Engineer: What surface does the binder cover on this target, a bacterial HIT domain-containing protein?

Analyst: A hydrophobic patch formed by a short helix and nearby strands, bordered by loops bearing polar and acidic side chains. The binder, a helical miniprotein of 83 residues, lays its first helix across it. All structures and binding effects here are computed, not measured.

Engineer: The target sequence is: MDCIFCKIASGEIKSSFVGENDWFVAFDDINPVAPTHVLVVPRKHMKSLEELAKYDTECMRSFFELVEQIVELKGIKTSGYRLIVNQGSDSGQEVEHLHFHVLGGRKLGRLG

The starting binder, our first parent, is: GQGGAAYSAASAEEMRLALSALFAYVQGENEENGLSRAELRRKVDELWEYADVRRFFSKILSEEEYQRQRERFLRKVLERLLQ

Backbone model:
Amino acid sequence: MDCIFCKIASGEIKSSFVGENDWFVAFDDINPVAPTHVLVVPRKHMKSLEELAKYDTECMRSFFELVEQIVELKGIKTSGYRLIVNQGSDSGQEVEHLHFHVLGGRKLGRLG
Amino acid sequence: GQGGAAYSAASAEEMRLALSALFAYVQGENEENGLSRAELRRKVDELWEYADVRRFFSKILSEEEYQRQRERFLRKVLERLLQ
Repeated sequence: MDCIFCKIASGEIKSSFVGENDWFVAFDDINPVAPTHVLVVPRKHMKSLEELAKYDTECMRSFFELVEQIVELKGIKTSGYRLIVNQGSDSGQEVEHLHFHVLGGRKLGRLG
Repeated sequence: GQGGAAYSAASAEEMRLALSALFAYVQGENEENGLSRAELRRKVDELWEYADVRRFFSKILSEEEYQRQRERFLRKVLERLLQ
């Protein structure tokens, strides 16, 4: 394990997660841009959606199950939320760790 | 964003993700143990001395910027976690 994210995601460093499962962990963004702003991070170090896509259907299902748990816990299931992943320079991505944002709790702005 | 466009933006995003993960760690310690102001400060200081934490930030920040980031992080910890 070669980074602090991996130590936290693996459970080597105990953390207060909003949710977790065998494949992913979730925690609040320290500087949220919406009342709900949760980061979902794979426990394994992955750089891209292409790497994630090579995993089996259990991994894929666990991701969406965790998102469901998050939106239920945060009370935004009915009011609505946005799931975002940024990949590639046009998206604004330069982070080498794959992560997703779950945003909600207010009217969100336009796409793009 | 100050500095170069994509490079500075990438560093800021990377740092935000790291700080969020580190905050989740401190929050977990506080929920488990009910930490005082002094204990929270000590936990943050210990965290800032972990080799992995120092190595990560040394790619982005000077030593002075790193210590300023420690103070900013500590302030946020105290504001949000201290009862």

What does the binder change E14R do to binding?

Analyst: Predicted binding is unaltered, so the parent stays. In the first helix, E14 rests against target V95, and arginine reaches E94 as well. Opposite charges might be expected to help, but no salt bridge appears.

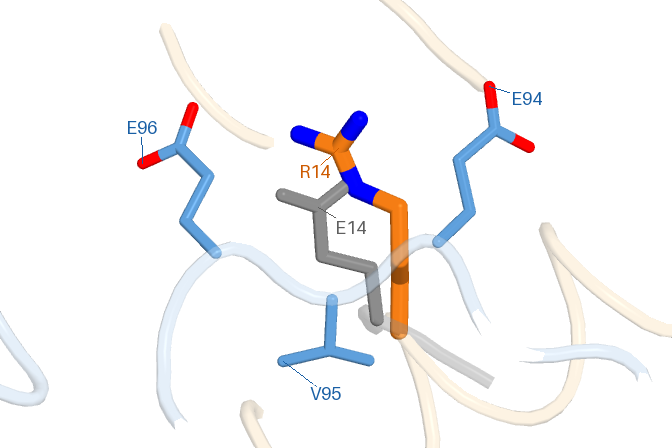
E14R near target E94, V95 and E96, with the old side chain gray, the new one orange and target residues blue. Dashes in these pictures mark polar contacts in a single prediction; the text goes by what most predictions agree on, which may be fewer bonds.

Engineer: Could V26I with Q27A cost the binder some grip?

Analyst: No, the modelled grip stays about as before, and neither change is kept. Position 26 has no steady target contact with either residue. Alanine gives up Q27's packing on target S16, which suggests that contact is dispensable.

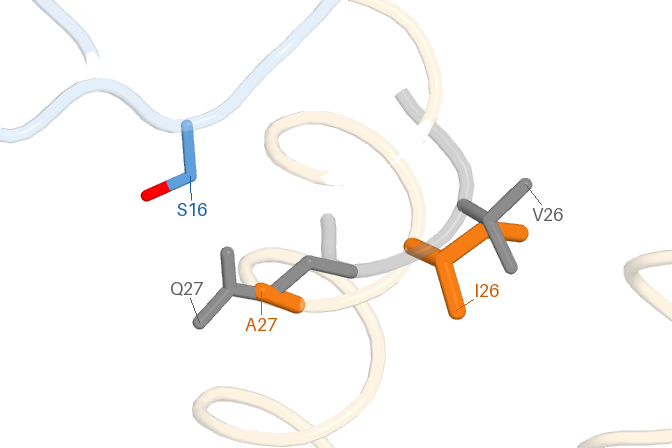
V26I and Q27A with target S16.

Engineer: Is the candidate with G4S and W48F worse than the parent?

Analyst: No, they're predicted to be comparable, and the parent remains. Position 4 lies in a binder loop and 48 in its second helix, and neither holds the target before or after.

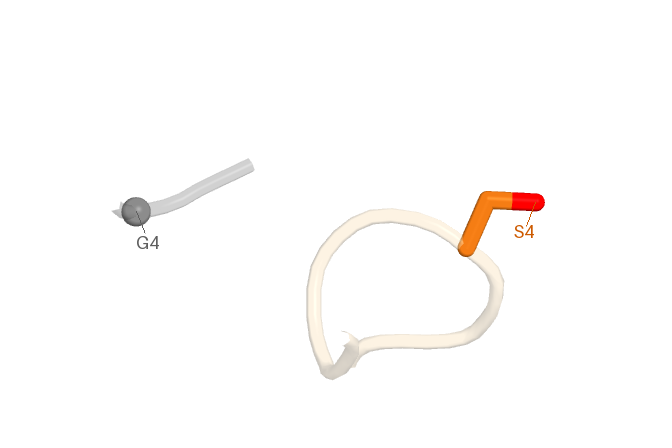
G4S, with the old binder laid onto the new pose and no target residue close enough to draw.

Engineer: How would A21W affect the interaction?

Analyst: It likely wouldn't alter it in the model, so alanine stays. Binder A21 sits on target F5 and F27, and tryptophan adds I8 and F17. Binder F56 gains contact with target I4 while L22 loses it. The large ring fits, but brings no net benefit.

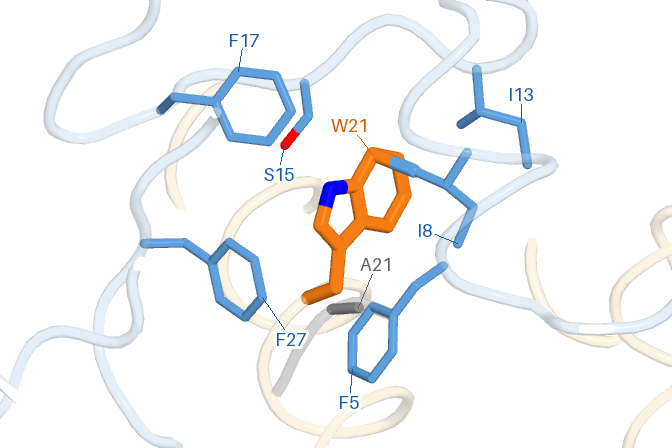
A21W among target F5, I8, F17 and F27.

Engineer: Any binding penalty from A24H?

Analyst: Yes, a predicted penalty, and it is dropped. Binder A24 packs against target F27, close enough for a backbone-to-backbone hydrogen bond with target S16. With histidine, the binder's placement is uncertain. The ring may be too bulky for so close an approach.

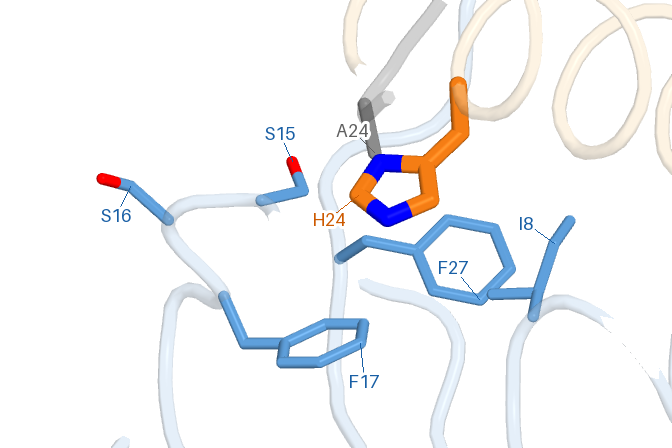
A24H near target S15, S16, F17 and F27.

Engineer: Is binding gained or reduced with L19I and G28M?

Analyst: Reduced, by prediction, so the parent stands. Binder L19 leans on target I30, while G28 only grazes target S15 and S16. The candidate has no reliable bound arrangement. Methionine could crowd the serines, or branched isoleucine could suit the helix less well, but the two effects can't be separated.

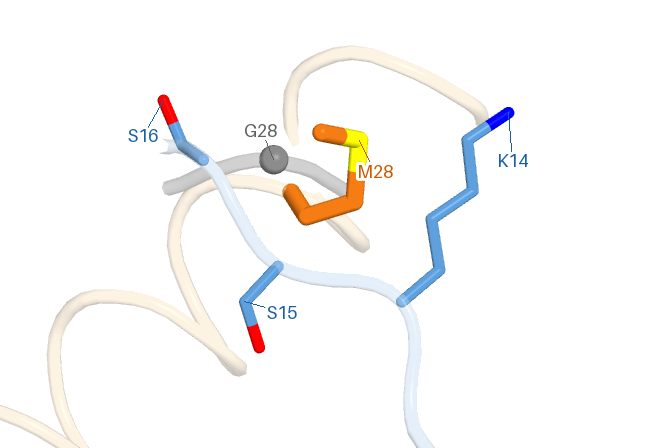
G28M beside target K14, S15 and S16.

Engineer: Summarise the consequence of L22N.

Analyst: Computed binding is unaltered, and leucine is retained. Binder L22 packs against target I4, whereas asparagine just brushes I4 and I8. Since a polar residue is tolerated, this hydrophobic contact seems peripheral.

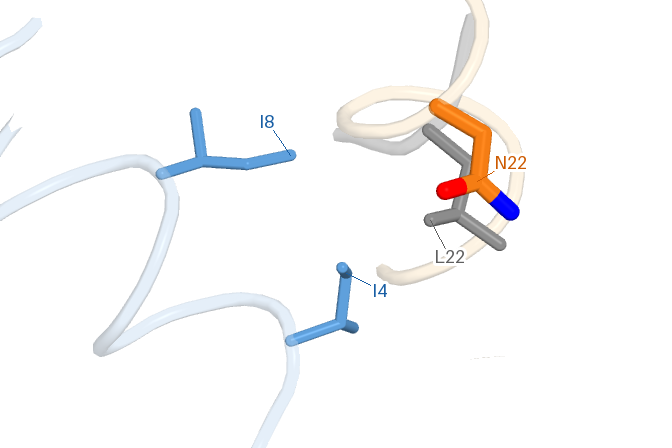
L22N with target I4 and I8.

Engineer: Could Y25H loosen the grip?

Analyst: No, the predicted grip tightens, and this becomes the parent. Histidine keeps the binder tyrosine's packing on target I13 and adds a hydrogen bond to the backbone of target K14. The shorter ring plausibly puts a polar nitrogen just where the loop can use it. Binder A21 also gains target I8, while L17 loses target L39.

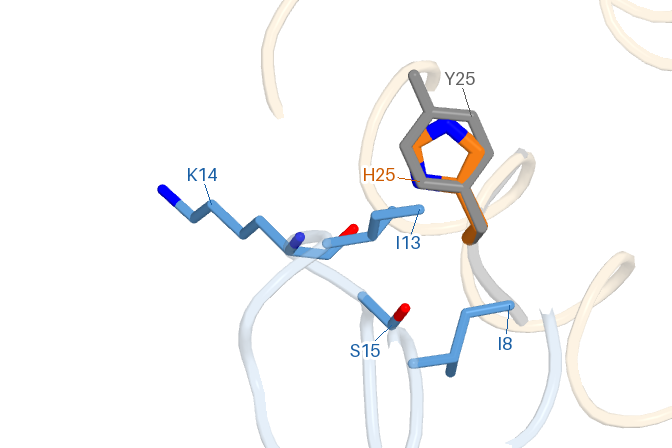
Y25H with target I8, I13, K14 and S15.

Engineer: Does Y50R with S58A bind worse than that parent?

Analyst: No, it's predicted to be far better, and both changes carry forward. The contacts don't explain why. In a binder loop, Y50 packs on target I4, while arginine loses that and sits near the like charge of target K7. Position 58, in the third helix, has no steady target contact either way. Alanine might stabilise that helix, but neither change appears alone.

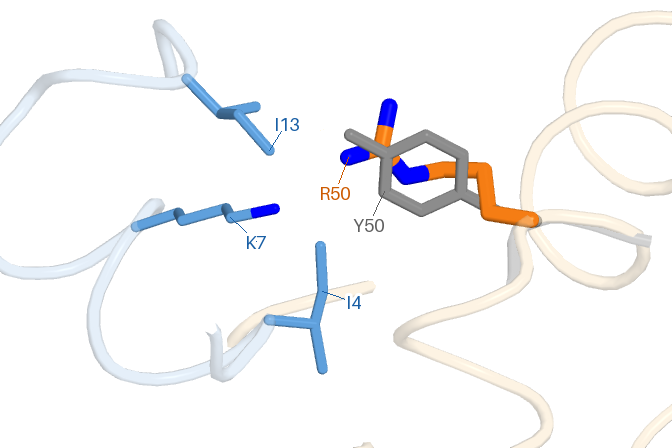
Y50R near target I4, K7 and I13.

Engineer: How would E13K with R55K affect the interaction?

Analyst: It would weaken it greatly in the model, so both are discarded. In this parent, binder E13 packs on target Q93, V95 and H99 and hydrogen-bonds to H99 and H101. Lysine, unable to accept such bonds, only skims target N86, S91, G92 and V95. Binder position 55 keeps its salt bridge to target D2, so charge reversal at 13 is the likelier cause, though it isn't isolated.

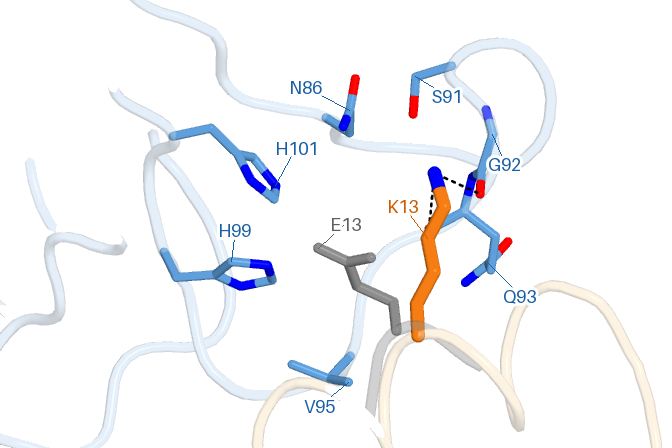
E13K near target G92, Q93, V95, H99 and H101.

Engineer: Any penalty from A18G with L22F?

Analyst: Yes, the prediction shows a penalty, and the parent holds. Glycine loses binder A18's faint touch on target F5, while phenylalanine at 22 keeps target I4 and adds I8. Glycine may loosen the first helix, or the ring may fit awkwardly. The added packing doesn't rescue the pair.

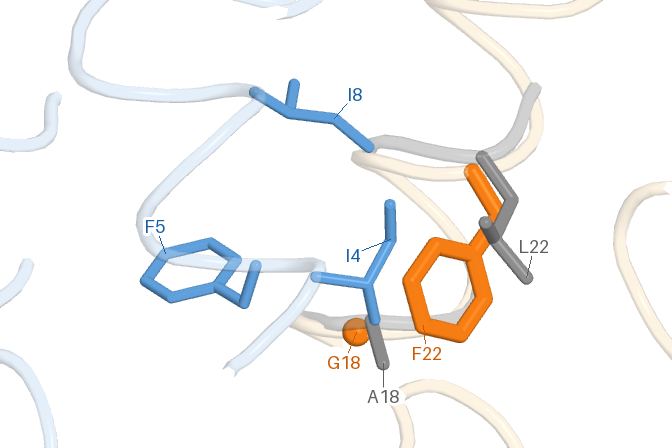
A18G and L22F with target I4, F5 and I8.

Engineer: Is binding gained or reduced with R16K and D52M?

Analyst: Sharply reduced in the prediction, so neither is kept. Lysine preserves binder R16's salt bridge with target D29 and also touches N31. Methionine packs on target I4, K7 and I13, but forfeits D52's salt bridge with K7. Binder E13 also loses packing on target Q93 and H99. The missing charge pair may matter, as may arginine's broader hydrogen-bonding group.

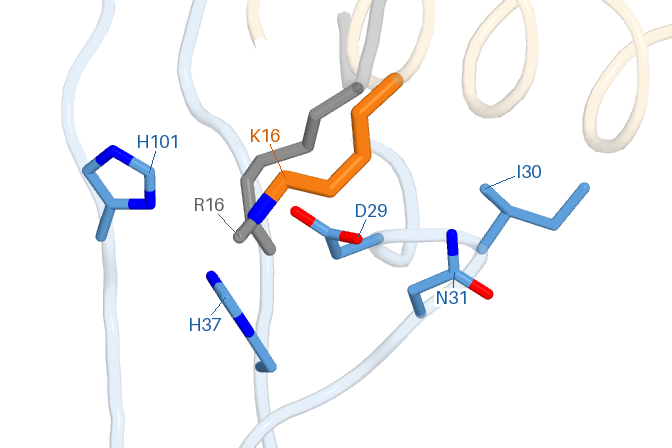
R16K near target D29, I30 and N31.

Engineer: Summarise what Q27K with R55S does.

Analyst: Predicted binding is unaltered, and we keep the parent. Lysine lies against target S16 as the binder's glutamine does. Serine gives up R55's salt bridge to target D2, while binder F56 picks up target C3. That salt bridge looks nonessential.

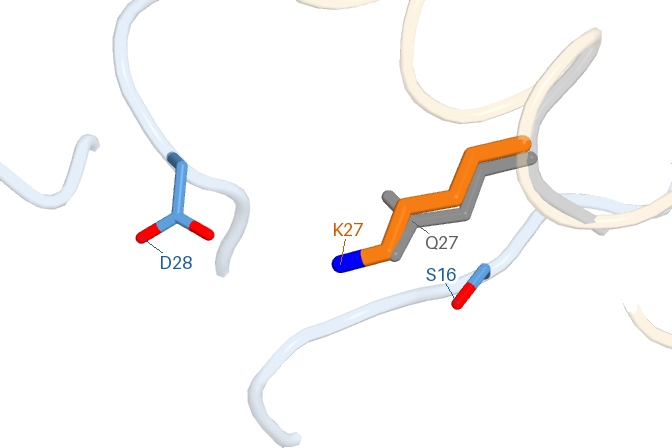
Q27K with target S16 and D28.

Engineer: Could L17K with R55Q cost some grip?

Analyst: Yes, the computed grip loosens, and both are set aside. Lysine keeps binder L17's contacts with target F5 and H99 and adds a hydrogen bond to the backbone of H97. Glutamine loses the bridge to target D2, but so does serine in the previous candidate, without evident harm. That points tentatively to the cost of placing a charge against a hydrophobic patch.

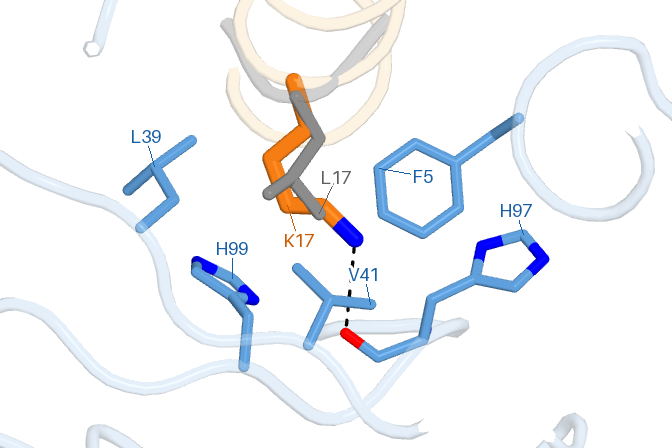
L17K among target F5, L39, H97 and H99.

Engineer: Is the F56E candidate worse than the parent?

Analyst: Yes, it's predicted to be far worse, so phenylalanine stays. From the binder's third helix, F56 packs on target I4. Glutamate touches I4 and K7 without forming a salt bridge. Binder V53 loses I4, and E13 loses packing on target Q93 and H99. Charge probably disrupts the hydrophobic cluster around I4.

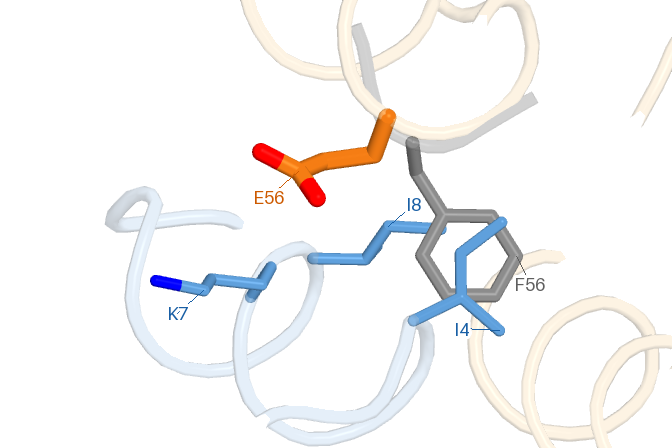
F56E with target I4, K7 and I8, the old binder laid onto the new pose.

Engineer: How would A9P with F23M affect the interaction?

Analyst: It would strengthen it, by prediction, and both are kept. Binder position 9 just grazes target G92 either way, and methionine packs on target I30 as phenylalanine does. Binder R16 gains packing on target N31 and a hydrogen bond to its backbone, though that bond also appears in poorer candidates. Proline may steady the start of the helix, or flexible methionine may fit better. Neither can take sole credit.

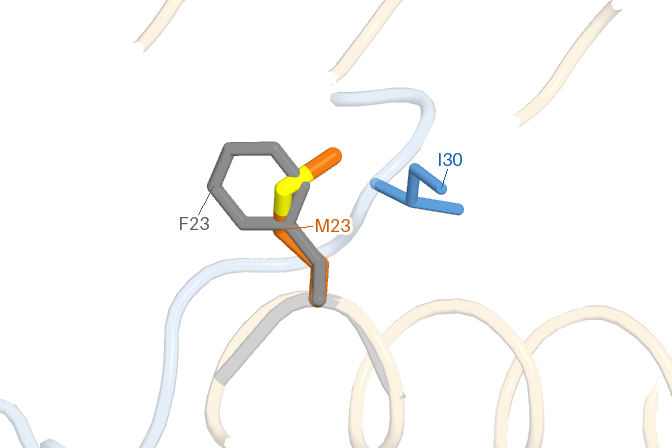
F23M against target I30.

Engineer: Which design is best overall?

Analyst: That last candidate, carrying A9P, F23M, Y25H, Y50R and S58A. It is predicted to bind far better than the start, with a confidently modelled interface. Its sequence is: GQGGAAYSPASAEEMRLALSALMAHVQGENEENGLSRAELRRKVDELWERADVRRFFAKILSEEEYQRQRERFLRKVLERLLQ

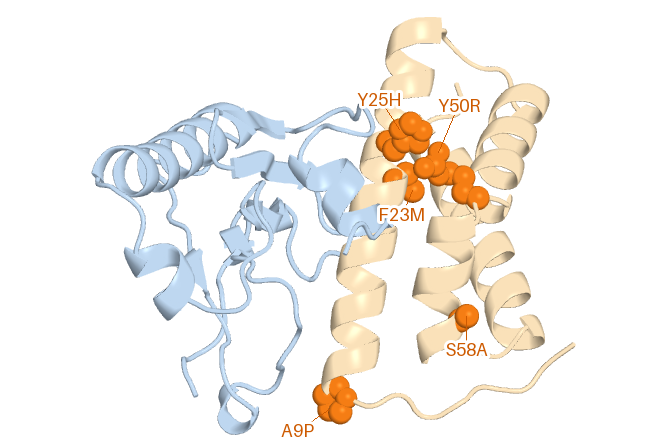
The final complex, with the target pale blue, the binder pale orange and side chains that differ from the start as orange spheres.

Engineer: What does this target want from a binder?

Analyst: The predictions favor nonpolar cover for its hydrophobic residues: binder L17 and A21 on target F5, V53 and F56 on target I4, and L19, M23 and F73 around target I30. They favor a small residue at binder position 24, where the backbones meet, and histidine at 25 to reach the target's backbone.

The best model also has matched polar partners: binder E13 with target H99, R16 with target D29, and D52 with target K7. R50 and A58 are favored as a pair, for unclear reasons, as are P9 and M23. Binder positions 14, 27 and 55 look permissive.

The clearest things to avoid are histidine's bulk at 24 and an acid at 56. Paired changes also caution against lysine at 13, 16 or 17, losing the acid at 52, glycine at 18 and bulk at 28. Extra contacts alone don't ensure better predicted binding.